Scientist: The target is a YmdB family metallophosphoesterase from Mycoplasmopsis felis, possibly just one domain, and the binder is a nanobody, numbered sequentially along its chain.

Target: MELKILFIGDIFGLPGIVTIEKHLQRIVKKHNIDFVIAQGENITGRKGLNELDYIRLTKAGINCFTMGNHVWANEDIYNFIHNSNVIRPLNIMSIYPGLGSKIFEIKNFRLRVSSLLGQTFNELLEPWKQTTSRFIYWCIWWN

Starting design: QVQLQESGGGLVQPGGSLRLSCAASGTSIDDSYFGWYRQAPGKERELVASIFSKYGKTYAESVEGRFTISRDNVKNTLYLQMNSLKPEDTAMYYCRDIYRMSWGQGTQVTVSS

Folding the sequences together gives this model.
């Protein structure tokens, strides 16, 4: 048994949304995709993500959104991040809302999706104690 | 005109079990994206479990291994089986049709300490 994961890079604004709506379902069916992850930080107004666009793209077939440094750019995120599959960076200060990592059960698999900021976005990072820095933007691993 | 009716809440001792039901009309459980949410006093509503595809589910880490989301397409009903209940599970539980942004009225779950 295999698990097929599609990752979609940046979706930029309305043209990006329309492209996903036109094509994603066909791609998912053709390749038997089991889980779709998208980078969601530039969707609404090309900076951030609001709930209406989140729902719209979820209907189009996206199961989970990883976010980067623009996660807070649209204030609507505070209204829905806790009740969504939006994954904000894990390695930011603990006062920020939402989750940096979530587990999804798909078929007989468990998939953990996490997002990480690299150190070039230091204003958001919680300093990691006494360790050599690594650039990790986001990762997916098997449990 | 989506209508979601939750039931099955109540008072239960720690370690006990409850099964919540959400009967849906005006929407189809198997054609939409459904989840269970909860809200404790003074806290924000949080996602507890959802079914996002035919074979895909997600759970809050605090309930993983204890709660099971399921559906019955014939009865058009969403379920949440809650086992090993803890006082911190005390909350109002809501069913949501996520695509239609529609909420049920909620059912209270109270776990006595």
């Amino acid at each position: 048994m295999e698990l097929k994961i599609l990752f979609i890079g940046d979706i930029f604004g309305l043209p990006g949304i329309v492209t996903i709506e036109k094509h994603l379902q066909r791609i998912v069916k053709k390749h038997n995709i089991d889980f779709v992850i998208a980078q969601g930080e530039n969707i609404t107004g090309r900076k951030g993500l609001n709930e209406l666009d989140y729902i719209r793209l979820t209907k189009a077939g996206i199961n989970c959104f990883t976010m980067g440094n623009h996660v807070w750019a649209n204030e609507d995120i505070y209204n829905f991040i806790h009740n969504s599959n939006v994954i904000r960076p894990l390695n930011i200060m603990s006062i920020y809302p939402g989750l940096g990592s979530k587990i999804f059960e798909i078929k007989n698999f468990r998939l953990r999706v996490s997002s990480l900021l690299g150190q070039t976005f230091n204003e958001l990072l919680e300093p990691w104690k006494q360790t050599t820095s690594r650039f990790i933007y986001w990762c997916i691993w098997w449990n | 005109q989506v209508q979601l009716q939750e039931s099955g809440g109540g008072l239960v001792q720690p370690g006990g079990s409850l099964r919540l039901s959400c009967a849906a009309s005006g929407t189809s459980i198997d054609d939409s994206y459904f989840g269970w949410y909860r809200q404790a006093p003074g806290k924000e509503r949080e996602l507890v479990a959802s079914i996002f595809s035919k074979y895909g589910k997600t759970y809050a880490e605090s309930v993983e291994g204890r709660f099971t989301i399921s559906r019955d397409n014939v009865k058009n009903t969403l379920y949440l089986q809650m086992n090993s209940l803890k006082p911190e599970d005390t909350a109002m539980y809501y069913c949501r049709d996520i695509y239609r942004m529609s909420w049920g009225q909620g059912t209270q779950v109270t776990v006595s300490s």

How does it sit?

Colleague: Every structure and outcome here is computed, not measured. The binder's CDR2 lies along a target strand, with Lys57 bonding backbone to backbone with target Glu105, and Phe52 against target Phe35, Asn63, Phe104 and Ile106. CDR3 rests on the helix spanning target Glu51 to Lys59, while CDR1 and the framework meet the target's Asn83 to Asn85 loop.

Scientist: The first step is Y55G+T58S+Y99W. Is predicted binding up, down or flat?

Colleague: Up, so this becomes the parent sequence. In CDR3, Trp99 keeps tyrosine's packing on target Thr58 and Lys59 and adds hydrogen bonds to both. In CDR2, Gly55 gives up target Lys107, and Ser58 stays on target Phe104 but loses a hydrogen bond to the Ile103 backbone. Tryptophan's broad ring may suit the helix, but no edit is isolated.

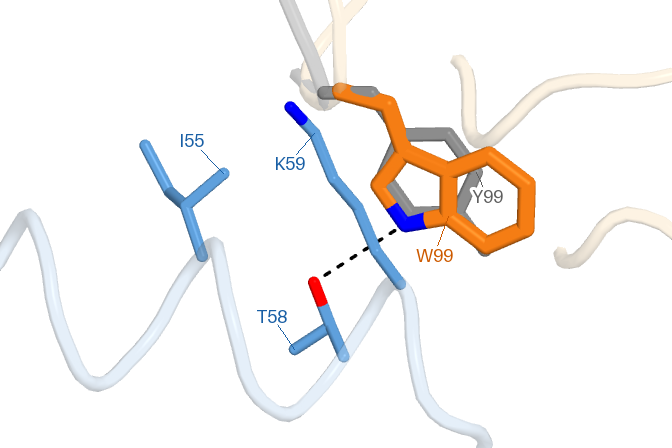
Y99W, with the old side chain gray, the new one orange, and target Ile55, Thr58 and Lys59 blue. In every panel, a dashed line is a polar contact in that particular model; the text follows the consensus of the predictions, so the two can differ.

Scientist: Is F52I favourable or unfavourable?

Colleague: Strongly unfavourable in the prediction. Ile52 still reaches target Asn63 but loses Phe35 and Phe104. A shorter, branched side chain probably cannot replace a flat ring among those aromatics.

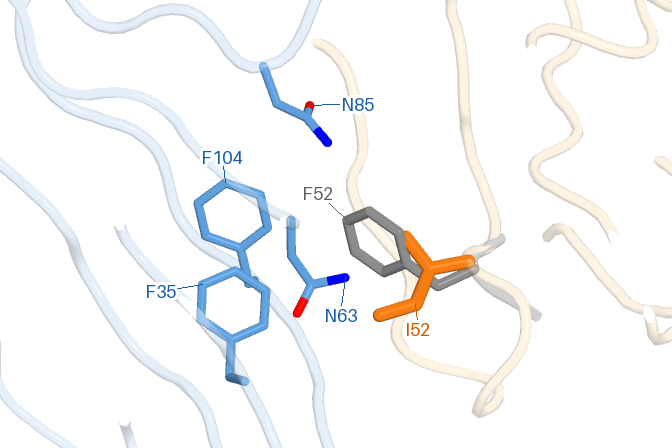
F52I beside target Phe35, Asn63 and Phe104.

Scientist: Is the interaction likely to be reinforced by S50R+F52Y+M101P?

Colleague: No, likely badly undermined, with no reliable placement of the binder. Previously, Ser50 grazes target Asn85, Phe52 sits among the aromatics, and Met101 packs on target Leu52 and Ile55. Arginine's bulk, tyrosine's hydroxyl or proline's rigidity could each be responsible.

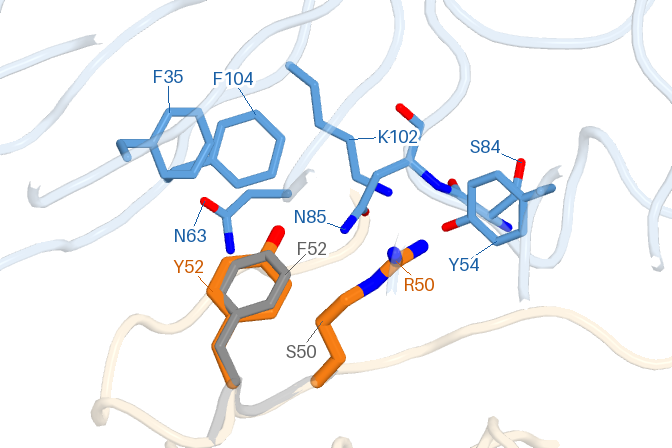
F52Y and S50R laid onto the earlier pose, near target Phe35, Asn63, Asn85 and Phe104.

Scientist: Does F52N make a better or a worse binder?

Colleague: A far worse one, by prediction, and its pose is uncertain. A small polar amide presumably cannot cover target Phe35 and Phe104 as the ring does.

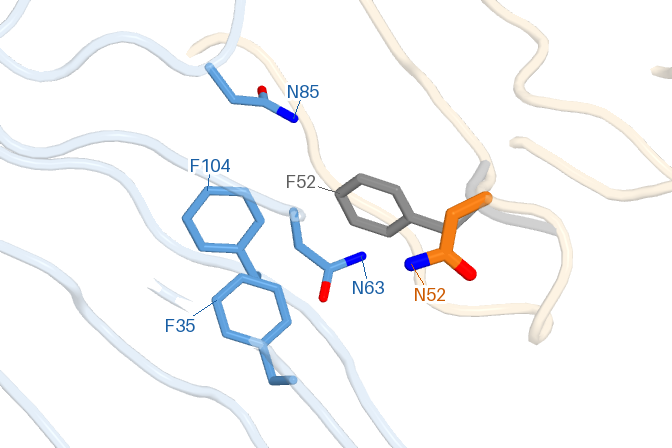
F52N laid onto the earlier pose, near target Phe35, Asn63 and Phe104.

Scientist: Which way does binding go after Y33T+F52T+W99E?

Colleague: Sharply down in the model, with no trustworthy pose. The binder loses the tyrosine that bonds to target Asn85, the phenylalanine among the aromatics and the tryptophan on the helix. Losing Phe52 may be enough, but the effects cannot be separated.

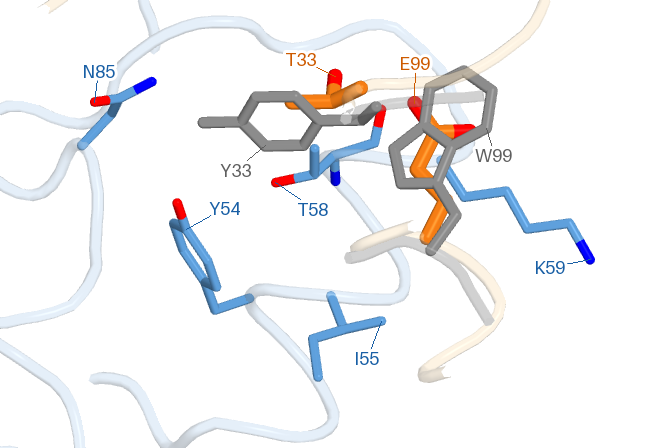
W99E and Y33T near target Thr58, Lys59 and Asn85.

Scientist: Is S58G favourable?

Colleague: It is predicted to be unfavourable. Ser58 packs on target Phe104, whereas glycine only skims that ring and Ile103. New hydrogen bonds appear elsewhere, yet this position seems to need a side chain against the strand.

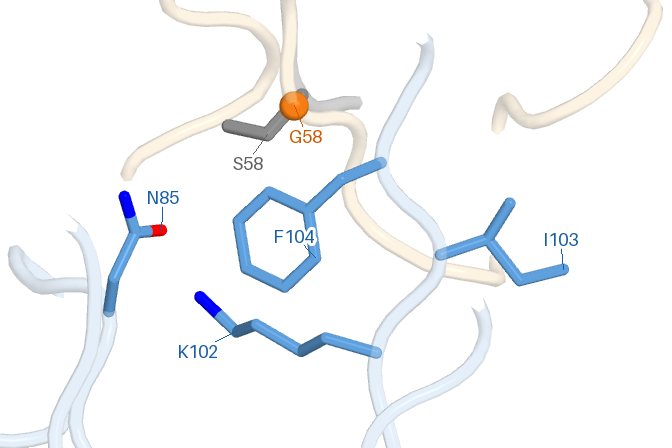
S58G beside target Ile103 and Phe104.

Scientist: Would M101Q reinforce the interaction?

Colleague: No, it is likely left as is. Gln101 keeps methionine's contact with target Ile55 and drops Leu52, suggesting this CDR3 position tolerates a polar side chain of similar length. The parent sequence keeps methionine.

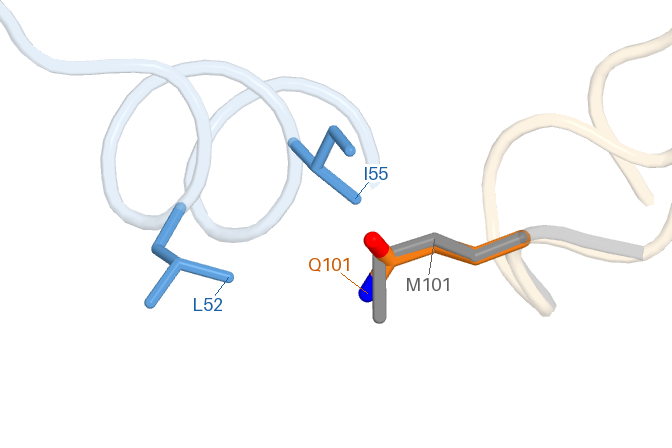
M101Q beside target Leu52 and Ile55.

Scientist: Better or worse with I98V?

Colleague: Neither; predicted binding stays comparable. Both residues merely brush target Ile55 from CDR3, so trimming a methyl group probably costs little. Ile98 stays.

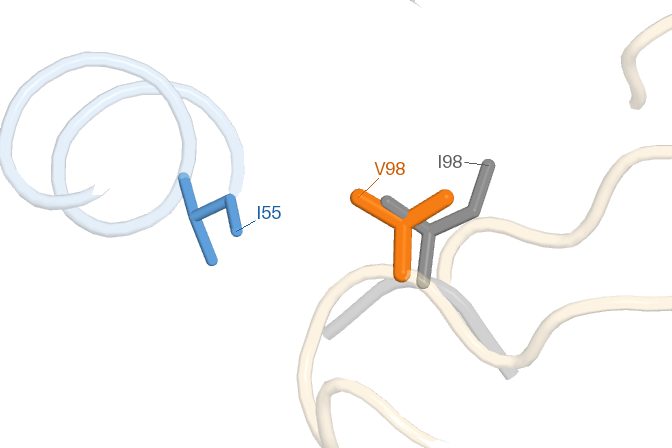
I98V beside target Ile55.

Scientist: Up, down or flat after S58T?

Colleague: Predicted binding is up, and the edit joins the parent sequence. The restored threonine keeps serine's contact with target Phe104 and also packs on Lys102, plausibly through its extra methyl group. That suggests the first step succeeds despite its serine.

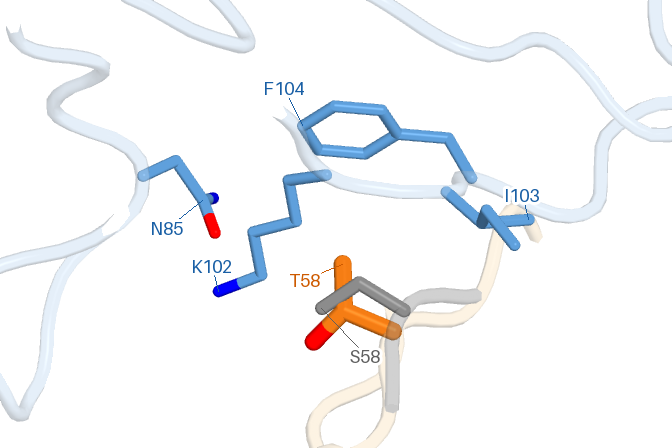
S58T beside target Lys102 and Phe104.

Scientist: How do you rate G56A+K57N+T58R?

Colleague: Highly unfavourable, as computed, and the binder finds no dependable position. In the parent sequence, Gly56 grazes target Glu105, Lys57 pairs with its backbone, and Thr58 packs on target Lys102 and Phe104. Arginine might crowd the strand or repel Lys102, though any of these edits could disturb the pairing.

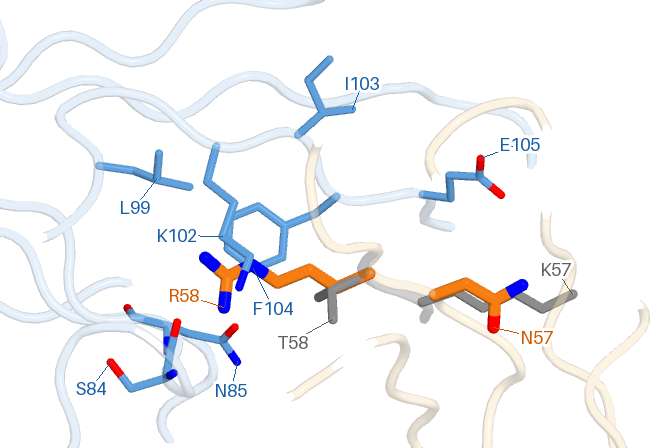
T58R and K57N laid onto the earlier pose, near target Lys102, Phe104 and Glu105.

Scientist: Is I98L likely to strengthen the interaction?

Colleague: No, likely to undermine it. Leucine packs on target Ile55 and Thr58, where isoleucine hardly reaches Ile55. Elsewhere, binder Arg96 gains a salt bridge to target Glu51, while framework Arg45 and Leu47 lose backbone hydrogen bonds to target Asn83. The binder may shift, but these mixed changes do not clearly explain the decline.

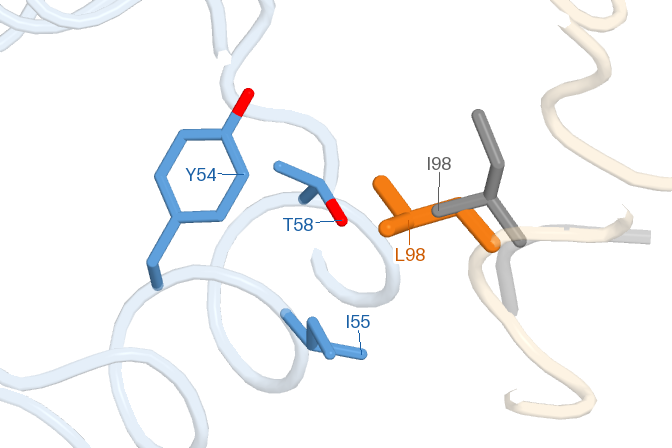
I98L beside target Ile55 and Thr58.

Scientist: Does Y33L+S53P+T58S give a better or a worse binder?

Colleague: A worse one is expected. Leu33 lacks tyrosine's hydroxyl and loses the hydrogen bond to target Asn85. Ser58 picks up a bond to Asn85 but lets go of target Lys102. Position 53 makes no lasting contact either way, and the framework's backbone bonds to target Asn83 disappear again. Serine already trails threonine at 58, so the other edits need not be at fault.

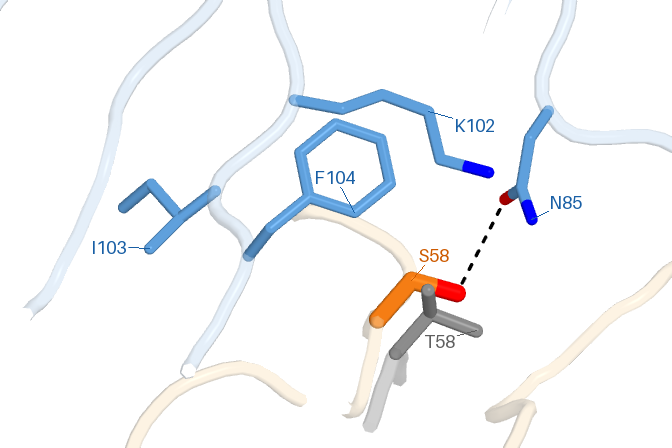
T58S beside target Asn85, Lys102 and Phe104.

Scientist: Where does binding go with F52E+T58D+Y59F?

Colleague: Far down in the prediction, without a credible pose. Acids replace residues that pack on target Phe35 and Phe104, and burying charge there is probably costly. Binder Tyr59, which lies on target Glu105, also loses its hydroxyl, so the blame cannot be assigned.

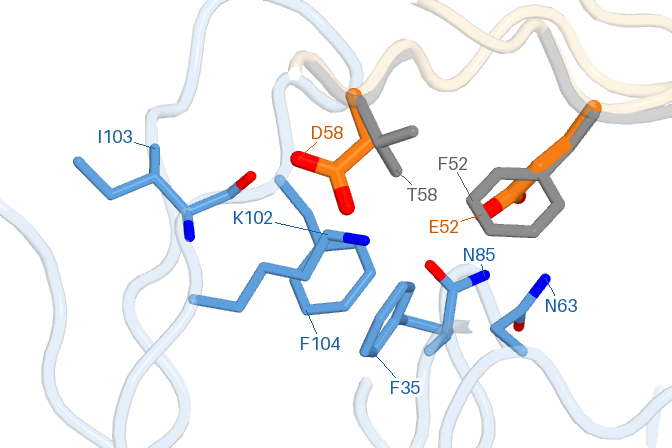
F52E and T58D laid onto the earlier pose, near target Phe35, Lys102 and Phe104.

Scientist: Is K54R favourable or unfavourable?

Colleague: Neither; it looks neutral in the model. Lys54 in CDR2 bonds to the backbone of target Ile33, while arginine only glances off target Val28. That bond appears dispensable, though the parent sequence keeps lysine.

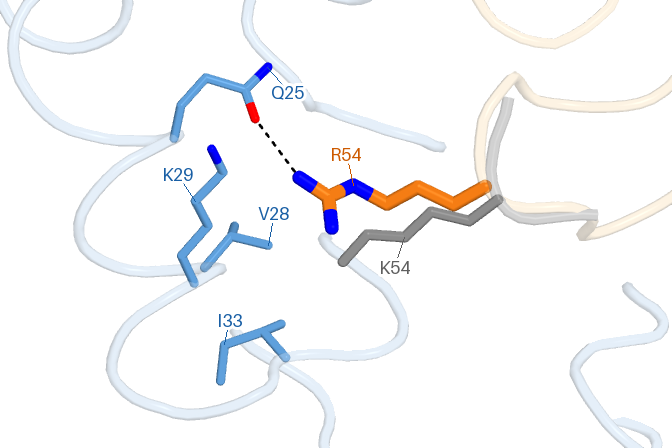
K54R near target Val28 and Ile33.

Scientist: Is the interaction reinforced by G56I?

Colleague: Yes, likely reinforced, and the edit is kept. Glycine scarcely meets target Glu105, but isoleucine packs on target Phe35, Asn63, Phe104 and Ile106. It seems to fill a largely hydrophobic patch, even as binder Phe52 gives up its contact with Phe104.

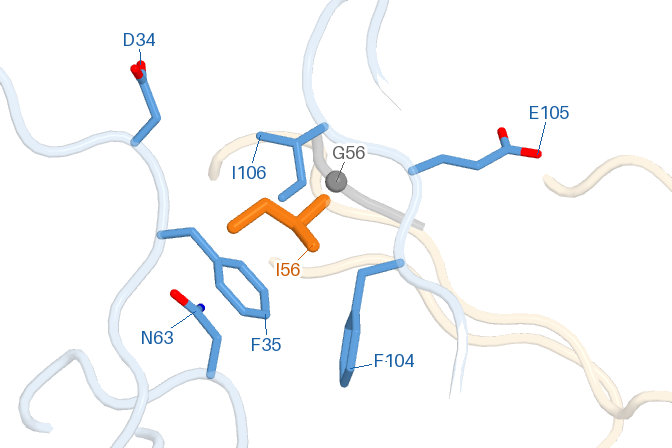
G56I beside target Phe35, Asn63, Phe104 and Ile106.

Scientist: And I56P, better or worse?

Colleague: Worse, by prediction. Proline holds on to target Phe35 and Ile106 but loses Asn63 and Phe104. Its compact ring probably fills the patch less well, and it may constrain the loop.

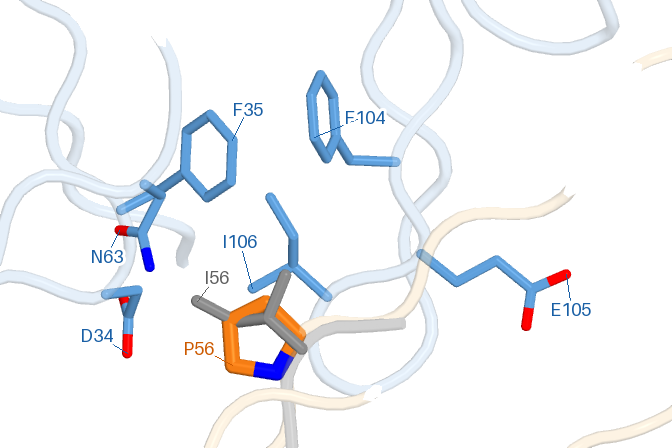
I56P beside target Phe35, Asn63, Phe104 and Ile106.

Scientist: Which design comes out best overall?

Colleague: The one carrying Y55G+G56I+Y99W relative to the start, with threonine back at 58. Its modelled interface is confident, and its predicted binding is far better than the starting design's.

Final design: QVQLQESGGGLVQPGGSLRLSCAASGTSIDDSYFGWYRQAPGKERELVASIFSKGIKTYAESVEGRFTISRDNVKNTLYLQMNSLKPEDTAMYYCRDIWRMSWGQGTQVTVSS

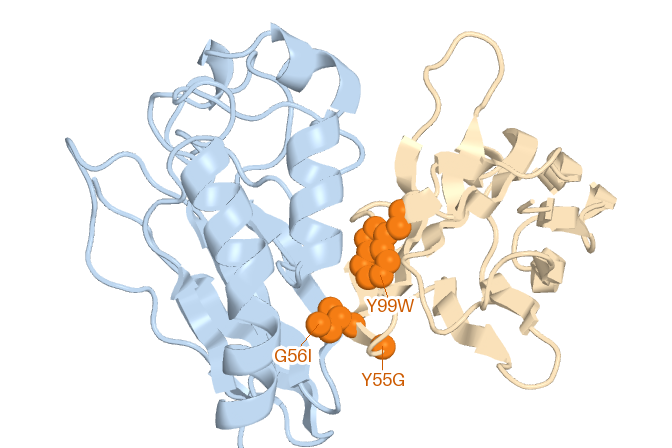
The final complex, with the target pale blue, the binder pale orange and the side chains that differ from the start as orange spheres.

Scientist: So what does this target want from a binder?

Colleague: The predictions favor a CDR2 that pairs with the backbone of target Glu105 through binder Lys57 and covers the hydrophobic patch alongside. That means a branched hydrophobe, isoleucine, at binder position 56, threonine at 58 against target Lys102 and Phe104, and phenylalanine at 52. Every variant replacing Phe52 fares far worse, although all of them precede Ile56.

The favored design also lays Trp99 on the target helix, a benefit seen only alongside other edits. Binder Tyr33 and the framework hold the target's Asn83 to Asn85 loop, and binder Glu64 forms a salt bridge with target Arg110. There is latitude for arginine at binder position 54, valine at 98 and glutamine at 101.

The predictions argue against smaller or polar residues at binder position 52, glycine or serine at 58, proline in place of Ile56, and leucine at 98. Charges at 58 also look risky, though they appear only in combinations.